A tryptophan on a β-strand is the most distinctive residue of this binding site on CutA, a divalent-cation tolerance protein from Vibrio. It shares the surface with two tyrosines and a generous scattering of acidic side chains. The binder was an antibody Fv, with a heavy chain (HC) and a light chain (LC).

Target sequence: MTETPFCMVLTTINSQEGCQAIVSRLLSAQLVACIQTLPISSHYRWEGEICTDQEILLLMKTQSRHYQAVESAIREVHSYEIPQIIQIPVMDGFQAYLHWVETVTLHPEERG

Starting design: VH: EVQLVESGGGLVQPGGSLRLSCAASGFTFSNYVMVWVRQAPGKGLEWVAFIRSKGNKKYYADTMKGRFTISRDNSKNTLYLQMNSLRAEDTAVYYCTRHGPKSLPIGVWGQGTLVTVSS VL: DIQMTQSPSSLSASVGDRVTITCSASSSVESLYWYQQKPGKSPKPWIYRFSTLASGVPSRFSGSGSGTDFTLTISSLQPEDFATYYCQHSDSSSWTFGQGTKVEIK

Predicted complex (target, then binder):
């Protein structure tokens, strides 16, 4: 079974400044086509404590082949030591939109 | 049990040098940002420096730049502060503490080590 | 860099009093923490990210505020609450403490 050609990438961060750094880094490098942001409340367990944070969720759309470059670019600018960075495969979508995602992001070896 | 134990403080003359250590135990040291904070006698808390978990990024308060060097040895679970060109105003208790994976100051502080800079 | 200014620098209060400590940042901040410190002891984390109480902190403590102005409130002061309280901000490259507020017995 072949890998799906498109994906979403999710990350979170606790500051508007950090959010803008991620947005600028990924879009200027043409690693993602679109980034949507959402204010969220995060609830998680850490070292025996239940923690609650106010964060920003970033939803990115790109080609699956860019995931490793996207992860690396996020890690360069992210203020967390262990940031959430996960890939979600896109099973299907409106083909004109997916074509646009392919058109506006880098192709392999395009900038070698 | 999470523990941070500072050592290496003492009496030193102005212009001298001193190296502080912070021994960590009870947690995965290589996952944490480590931080030095100092407190002069009768004064408030003052941030000195922090170092990211891989040791590749180091940050200093403006007044410390050029004189102090933070470092870490993840194989020994130890944080260091090299202090050079010491001045009387550097007299303080030096604490180490840690910063959680999401930049949360979760956890324990050491008991501190006293540095006295005096003729 | 962001400056953190606490007010008052000290106060005297009686057991049972409502106590409010303020912390003002020189520009808007997205994280703010509070610490309690008793004489001769290391600081203890007290309130995370504006309003979340650290483990073991009594519910009489609360944190509030946004943007540049923040408060720590003790609804009914108890004998164990006499200490110095610090606000703190951190970002990706720096930590900044307020100068502290000493809460003393009247």
């Amino acid at each position: 079974m072949t890998e799906t050609p498109f994906c979403m990438v999710l990350t979170t961060i606790n500051s508007q400044e950090g959010c803008q750094a991620i947005v600028s880094r990924l879009l200027s490098a043409q690693l993602v086509a679109c980034i949507q942001t959402l204010p969220i409340s995060s609830h998680y367990r850490w070292e025996g404590e239940i923690c609650t944070d106010q964060e920003i969720l970033l939803l990115m759309k790109t080609q699956s082949r860019h995931y490793q470059a996207v992860e690396s670019a996020i890690r360069e600018v992210h203020s967390y030591e262990i940031p959430q960075i996960i890939q979600i495969p896109v099973m299907d979508g409106f083909q004109a939109y997916l074509h646009w995602v392919e058109t506006v992001t880098l192709h392999p070896e395009e900038r070698g | 049990e999470v523990q941070l134990v500072e050592s290496g403080g003492g009496l030193v003359q102005p212009g001298g040098s001193l190296r502080l250590s912070c021994a960590a135990s009870g947690f995965t040291f290589s996952n944490y940002v480590m931080v030095w904070v100092r407190q002069a006698p009768g004064k408030g808390l003052e941030w000195v420096a922090f170092i990211r978990s891989k040791g590749n990024k180091k940050y200093y308060a403006d007044t410390m730049k050029g004189r102090f060097t933070i470092s870490r040895d993840n194989s020994k679970n130890t944080l260091y502060l090299q202090m050079n060109s010491l001045r009387a105003e550097d007299t303080a208790v030096y604490y180490c503490t840690r910063h959680g994976p999401k930049s949360l100051p979760i956890g324990v502080w050491g008991q501190g080590t006293l540095v006295t800079v005096s003729s | 860099d962001i400056q953190m200014t606490q007010s008052p620098s000290s106060l005297s209060a009686s057991v049972g009093d409502r106590v409010t400590i303020t912390c003002s940042a020189s520009s808007s901040v997205e994280s703010l923490y509070w610490y309690q410190q008793k004489p001769g002891k290391s600081p203890k984390p007290w309130i995370y990210r504006f309003s979340t109480l650290a483990s073991g902190v009594p519910s009489r403590f609360s944190g509030s505020g946004s943007g540049t102005d923040f408060t720590l409130t003790i609804s009914s002061l108890q004998p164990e609450d006499f200490a110095t309280y610090y606000c703190q901000h951190s970002d990706s490259s720096s930590w900044t403490f307020g100068q502290g507020t000493k809460v003393e017995i009247k």

All the structures and outcomes here came from computation, and none was measured in an experiment. Numbering runs sequentially along each chain rather than following an antibody scheme, and binder residues always carry HC or LC.

At the start, the second HC loop gathered around target E81, the third lay across target Y44, W46 and Y80, and the LC touched target S15, Q16 and D53. Each mutant was built on the best design so far, the current lead, and its substitutions were kept only if it improved on that lead.

## Mutant 1: LC R49N

LC R49N vs. the starting design: predicted weaker. The arginine had rested against target D53. With asparagine, the binder could not be placed reliably, so there were no new contacts to inspect. A short, neutral side chain may have been a poorer partner for the aspartate.

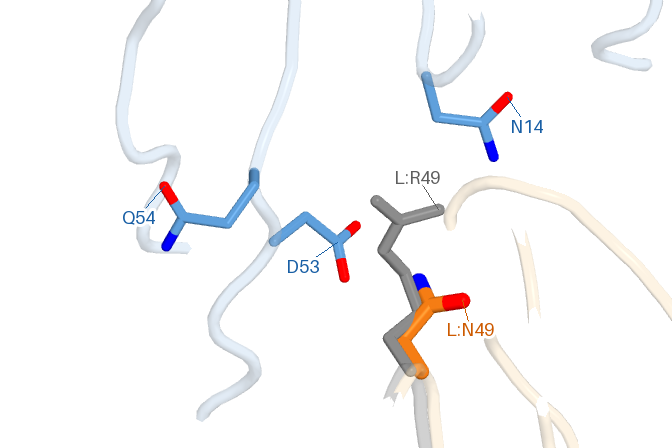
LC R49N near target N14, D53 and Q54, overlaid on the earlier pose, with the old side chain gray, the new one orange and target residues blue. These views use one predicted model apiece and draw its polar contacts as dashes; the discussion ignores those that don't recur across predictions.

## Mutant 2: HC L104R

Following HC L104R, the binder was predicted to hold the target more tightly. Leucine, in the third HC loop, had only grazed target Y44 and D53. Arginine packed against target C51 and formed a salt bridge with D53. Its long stem and positive tip probably suited an acidic surface that leucine could hardly reach. This became the current lead.

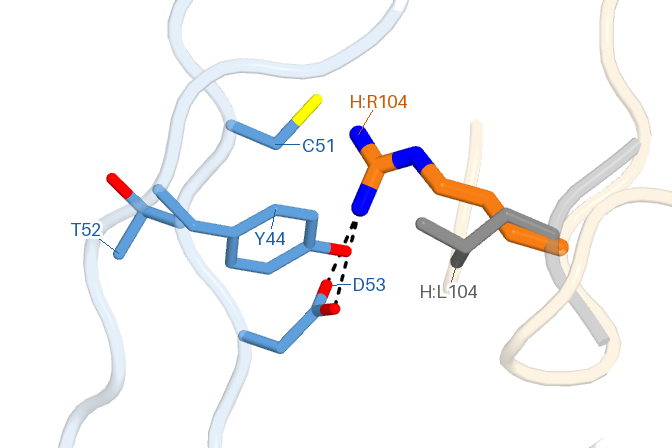
HC L104R beside target Y44, C51, T52 and D53.

## Mutant 3: HC K102R and LC R49Q

In silico, HC K102R with LC R49Q left affinity about the same. The new arginine kept lysine's salt bridge to target E55 and packing on Y80, lost the Y44 contact, and traded a hydrogen bond with N14 for one to the I82 backbone. LC R49 had only brushed the target in this lead, and glutamine made no lasting contact. HC S103 gained contacts with target N14 and D53, so gains and losses may have cancelled. The pair was dropped.

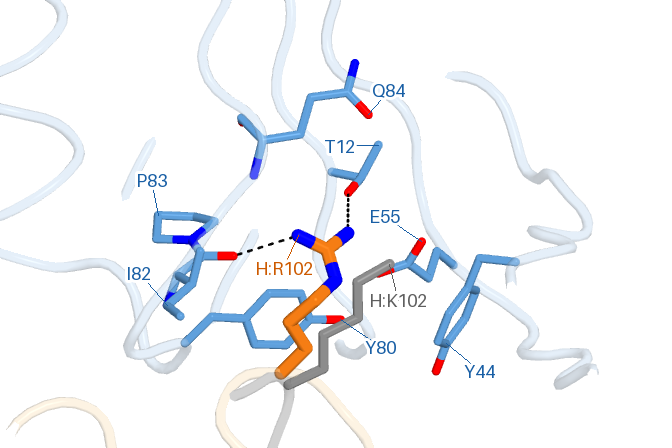
HC K102R among target residues including Y44, E55, Y80 and I82.

## Mutant 4: HC K102R and LC S31N

HC K102R plus LC S31N vs. the current lead: predicted far stronger. This time arginine kept both target tyrosines, Y44 and Y80, along with the E55 salt bridge. Its flat, charged tip is generally well suited to aromatic rings beside a carboxylate. LC N31 lightly touched target N14 and S15, where serine had made no stable contact.

Elsewhere, HC Y32 gained a hydrogen bond to target W46, while HC R104 lost its bridge to target D53. These modest shifts do not fully explain so large a gain, and neither substitution was tested alone. Both were carried forward.

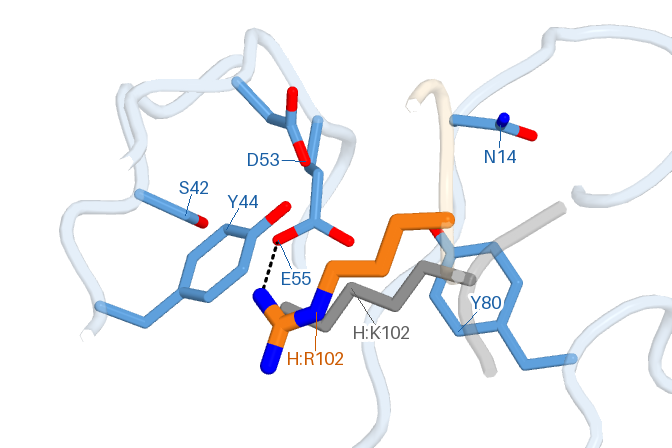
HC K102R with target residues including N14, Y44, E55 and Y80.

## Mutant 5: LC S92A

Following LC S92A, the binder was expected to bind about as tightly as the current lead. Removing the hydroxyl cost a hydrogen bond to target E17, while HC R104 regained its salt bridge to target D53. Either the hydrogen bond mattered little or the bridge made up for it. Serine stayed.

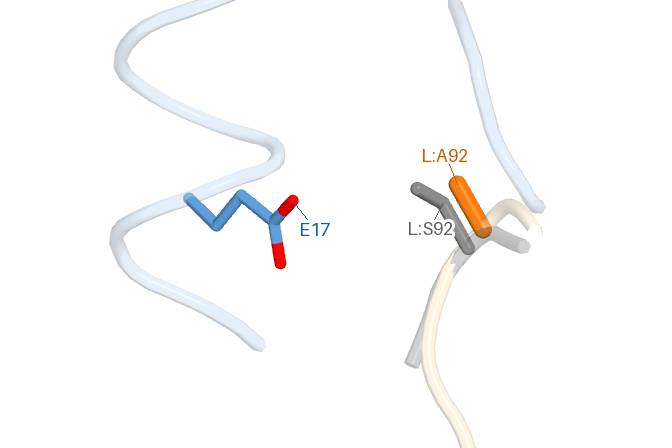
LC S92A next to target E17.

## Mutant 6: HC V33I

In silico, HC V33I made no real difference to affinity. Valine and isoleucine both leaned on target E81 from the first HC loop, and the extra carbon found no new partner. The lead was unchanged.

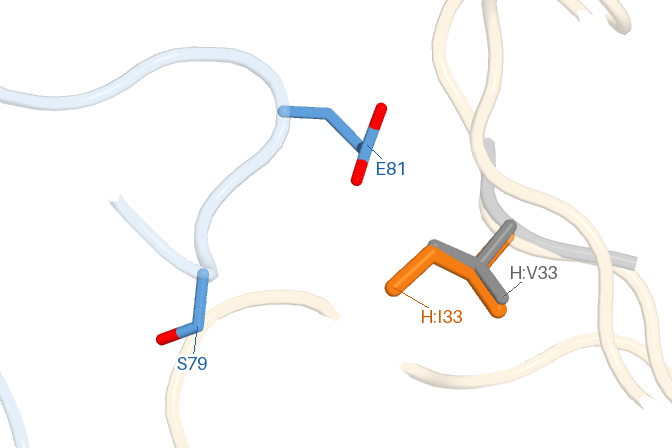
HC V33I near target S79 and E81.

## Mutant 7: LC E30I and LC D91Y

LC E30I plus LC D91Y vs. the current lead: predicted far weaker. LC E30 had packed against target S15 and Q16 and hydrogen-bonded to the backbone of Q16 and E17, at the start of a helix. LC D91 had sat near the like charge of target E17.

The mutant had no dependable pose. Isoleucine cannot make the glutamate's hydrogen bonds, which may have outweighed any relief of repulsion, although the bulky tyrosine could also have hurt.

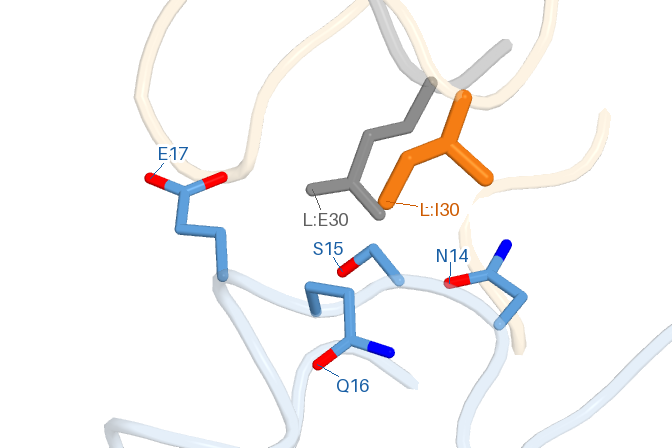
LC E30I overlaid on the earlier pose, beside target N14, S15, Q16 and E17.

## Mutant 8: HC S103E

Following HC S103E, the binder was predicted to bind much less tightly. Serine had hydrogen-bonded to target N14. Glutamate bonded to target S79 instead, and HC Y32 lost its hydrogen bond to target W46. The longer side chain may have unsettled the loop, and a negative charge was probably unwelcome on so acidic a surface.

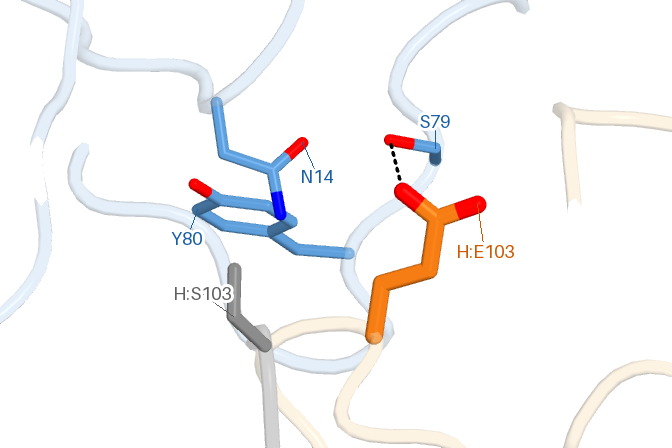
HC S103E near target N14, S79 and Y80, with the old binder overlaid on the new pose.

## Mutant 9: HC S53D and LC E30T

In silico, HC S53D with LC E30T lowered affinity sharply. HC S53 had hydrogen-bonded to target E81 through both backbone and side chain, while LC E30 had held the backbone of target Q16 and E17. No trustworthy pose emerged for the mutant. Aspartate might have repelled target E81, and threonine might have fallen short of the helix, but the two effects could not be separated.

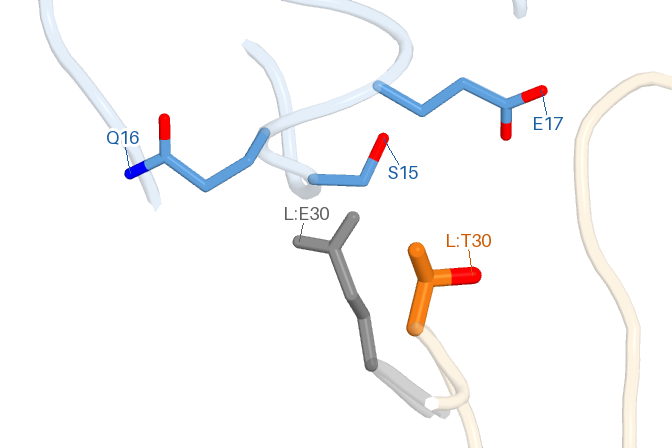
LC E30T overlaid on the earlier pose, near target S15, Q16 and E17.

## Mutant 10: HC R98N

HC R98N vs. the current lead: predicted far weaker. Arginine had done two jobs, lying against target W46 and pairing with E47. Asparagine, shorter and uncharged, did neither. The loss seemed to spread along the loop, since HC R102 also let go of target Y44 and E55. New backbone hydrogen bonds from HC P101 to target E81 and I82 apparently could not compensate.

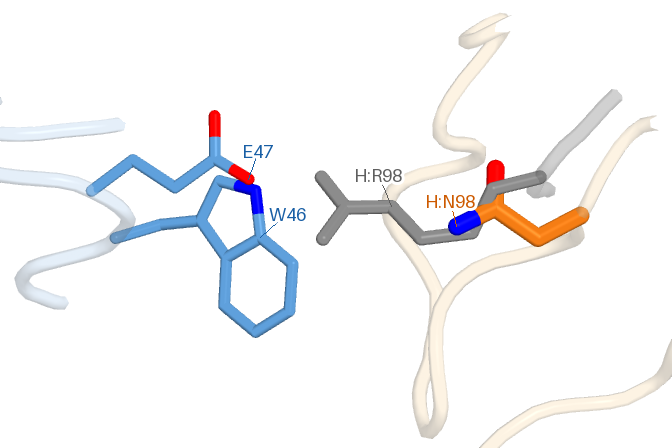
HC R98N beside target W46 and E47.

## Mutant 11: HC S103I

Following HC S103I, the binder was expected to bind less tightly. Isoleucine exchanged the hydrogen bond to target N14 for packing against Y44, D53, E55 and Y80. Next door, however, HC R102 lost its target Y44 contact and E55 salt bridge. The larger side chain may have gained its contacts at its neighbor's expense.

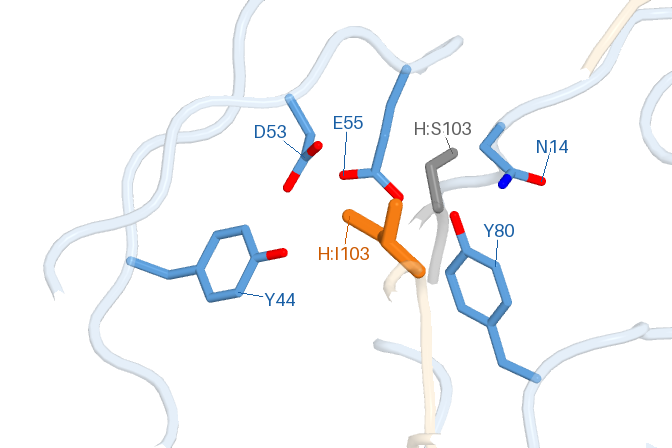
HC S103I among target N14, Y44, D53, E55 and Y80.

## Mutant 12: HC R104T and LC S55A

In silico, HC R104T with LC S55A greatly reduced affinity. In the current lead, HC R104 lay against target W46 and C51, whereas threonine only skimmed Y44 and W46. LC position 55 made glancing contact with target E49 as either serine or alanine. The lost arginine packing looked the likelier cause, though this pair alone could not establish that.

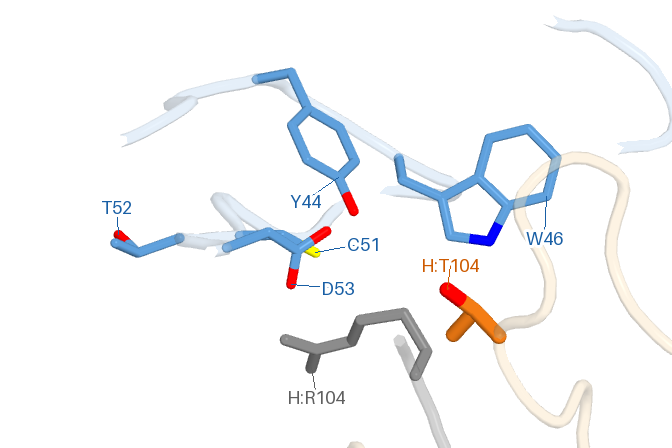
HC R104T with target Y44, W46, C51, T52 and D53.

## Mutant 13: HC R104V

HC R104V vs. the current lead: predicted far weaker. Valine gave up the packing on target W46 and C51 and scarcely reached Y44, while HC S103 lost its bond to target N14. Here, replacing the arginine was enough by itself. Like leucine and threonine, valine seemed to lack the reach and charge for this spot.

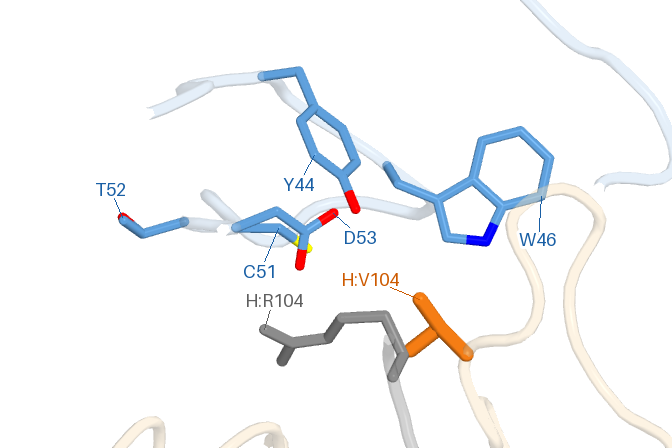
HC R104V with target Y44, W46, C51, T52 and D53.

## Mutant 14: HC G100R

Following HC G100R, the binder was predicted to hold the target far more loosely. Glycine had hardly touched target W46, and arginine packed against it. HC Y32 gained a hydrogen bond to target E47, while HC S103 lost its own to target N14. These contacts do not account for the drop. Perhaps the loop needed glycine's small size or backbone freedom.

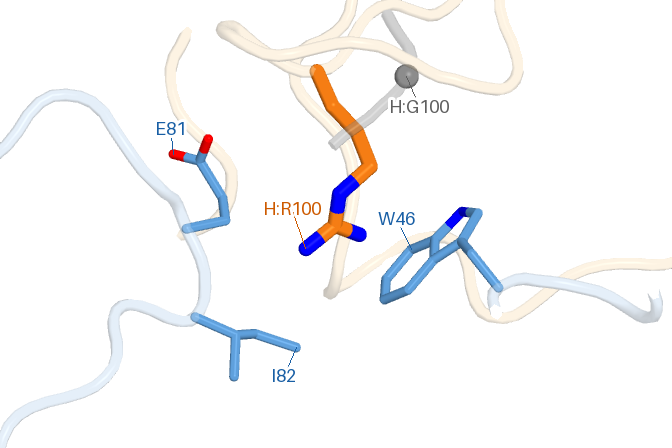
HC G100R near target W46, E81 and I82.

## Mutant 15: HC R102F and HC S103F

In silico, HC R102F with HC S103F cut affinity steeply. HC F102 settled against target W46 and Y80, and HC F103 against target N14, Y44, D53, E55 and Y80. Gone were arginine's salt bridge to target E55 and serine's hydrogen bond to N14. Covering acidic residues with nonpolar rings, without offering a countercharge, was probably a poor trade.

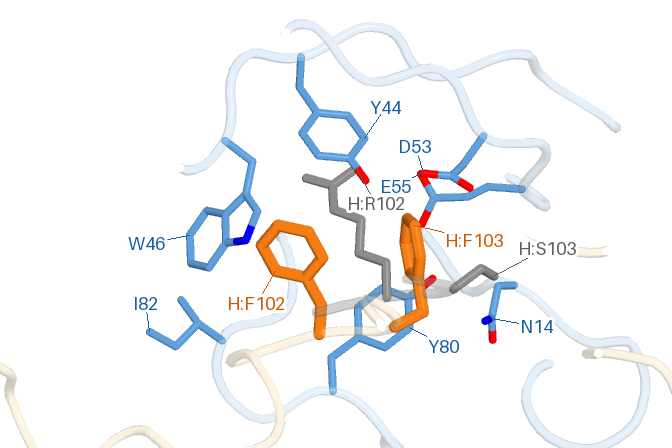
HC R102F and HC S103F among target residues including Y44, W46, E55 and Y80.

## Mutant 16: HC N31K and HC R104I

HC N31K plus HC R104I vs. the current lead: predicted far weaker. HC N31 had rested on target I82, and HC R104 on target W46 and C51. The mutant's placement was too uncertain to interpret. The outcome matched the other losses of HC R104, though the lysine may have contributed.

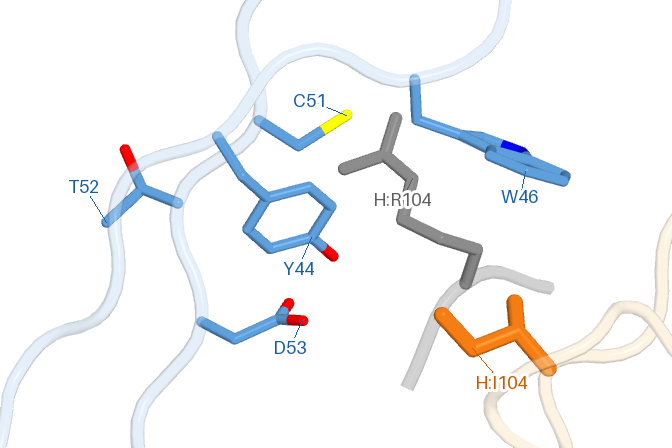
HC R104I overlaid on the earlier pose, near target residues including W46, C51 and D53.

## Mutant 17: LC V29I and LC T52N

Following LC V29I and LC T52N, the binder was predicted to bind more tightly. LC position 29 made no lasting target contact before or after. LC N52 just reached target T52 and Q54, where threonine had had no regular partner. Farther away, HC S103 gained hydrogen bonds to target D53 through its side chain and backbone. The benefit may therefore have been indirect, and it could not be assigned to either substitution. Both entered the current lead.

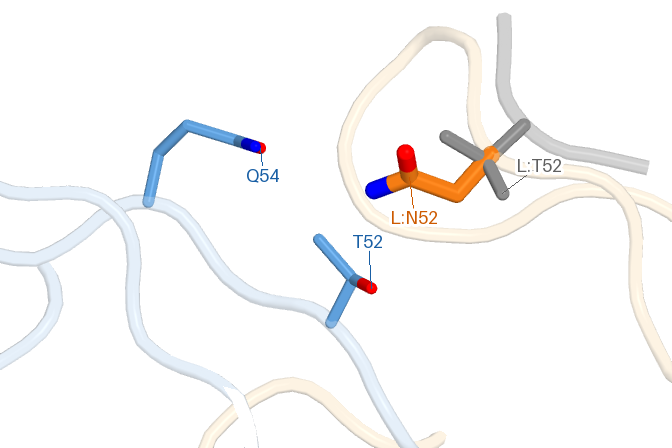
LC T52N beside target T52 and Q54.

## Mutant 18: HC R98H

In silico, HC R98H lowered affinity by a wide margin. Histidine kept neither the packing on target W46 nor the salt bridge to E47, and HC Y32, HC R102 and HC S103 each lost a contact too. As with asparagine, a shorter and largely neutral side chain seemed unable to anchor the loop.

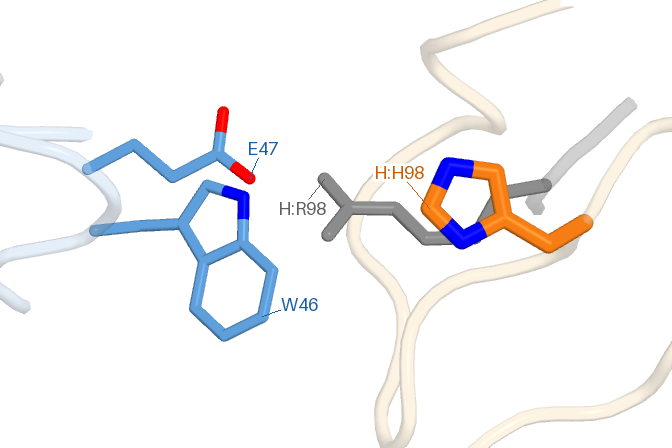
HC R98H beside target W46 and E47.

## What the predictions favored

The best design was mutant 17, which carried HC K102R, HC L104R, LC V29I, LC S31N and LC T52N. It had a confidently modelled interface and was predicted to bind far more strongly than the starting Fv.

Final design: VH: EVQLVESGGGLVQPGGSLRLSCAASGFTFSNYVMVWVRQAPGKGLEWVAFIRSKGNKKYYADTMKGRFTISRDNSKNTLYLQMNSLRAEDTAVYYCTRHGPRSRPIGVWGQGTLVTVSS VL: DIQMTQSPSSLSASVGDRVTITCSASSSIENLYWYQQKPGKSPKPWIYRFSNLASGVPSRFSGSGSGTDFTLTISSLQPEDFATYYCQHSDSSSWTFGQGTKVEIK

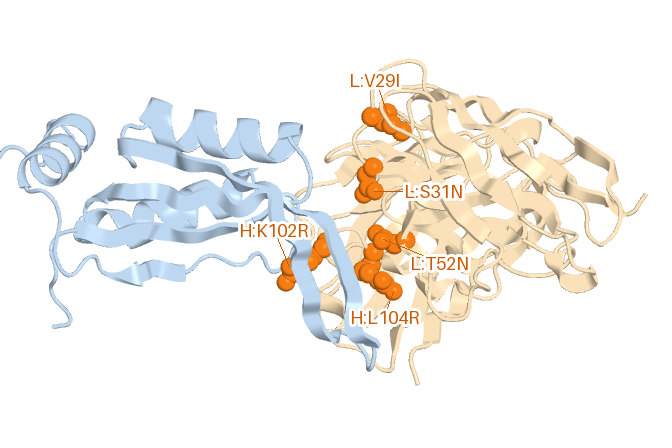
The whole final complex, with the target pale blue, the binder pale orange and side chains that differ from the start as orange spheres.

Above all, the predictions favored arginines in the third HC loop that combined aromatic packing with a salt bridge. In the final model, HC R98 met target W46 and E47, HC R102 met target Y44, Y80 and E55, and HC R104 met target W46, C51 and E49. Between them, small residues fared best: glycine at HC 100 and a hydrogen-bonding serine at HC 103.

Polar contacts framed that core. HC R52 and HC S53 held target E81, LC E30 bonded to the backbone of target Q16 and E17, and LC R49 paired with target D53, although these positions were tested less cleanly or not at all. HC V33I and LC S92A were tolerated without benefit.

The predictions argued against swapping the loop arginines for shorter, neutral residues, adding acids beside the target's own, or enlarging HC 100 and HC 103, even where that added packing. They favored long, positive side chains where an aromatic ring and an acid lay together, with small neighbors to leave them room.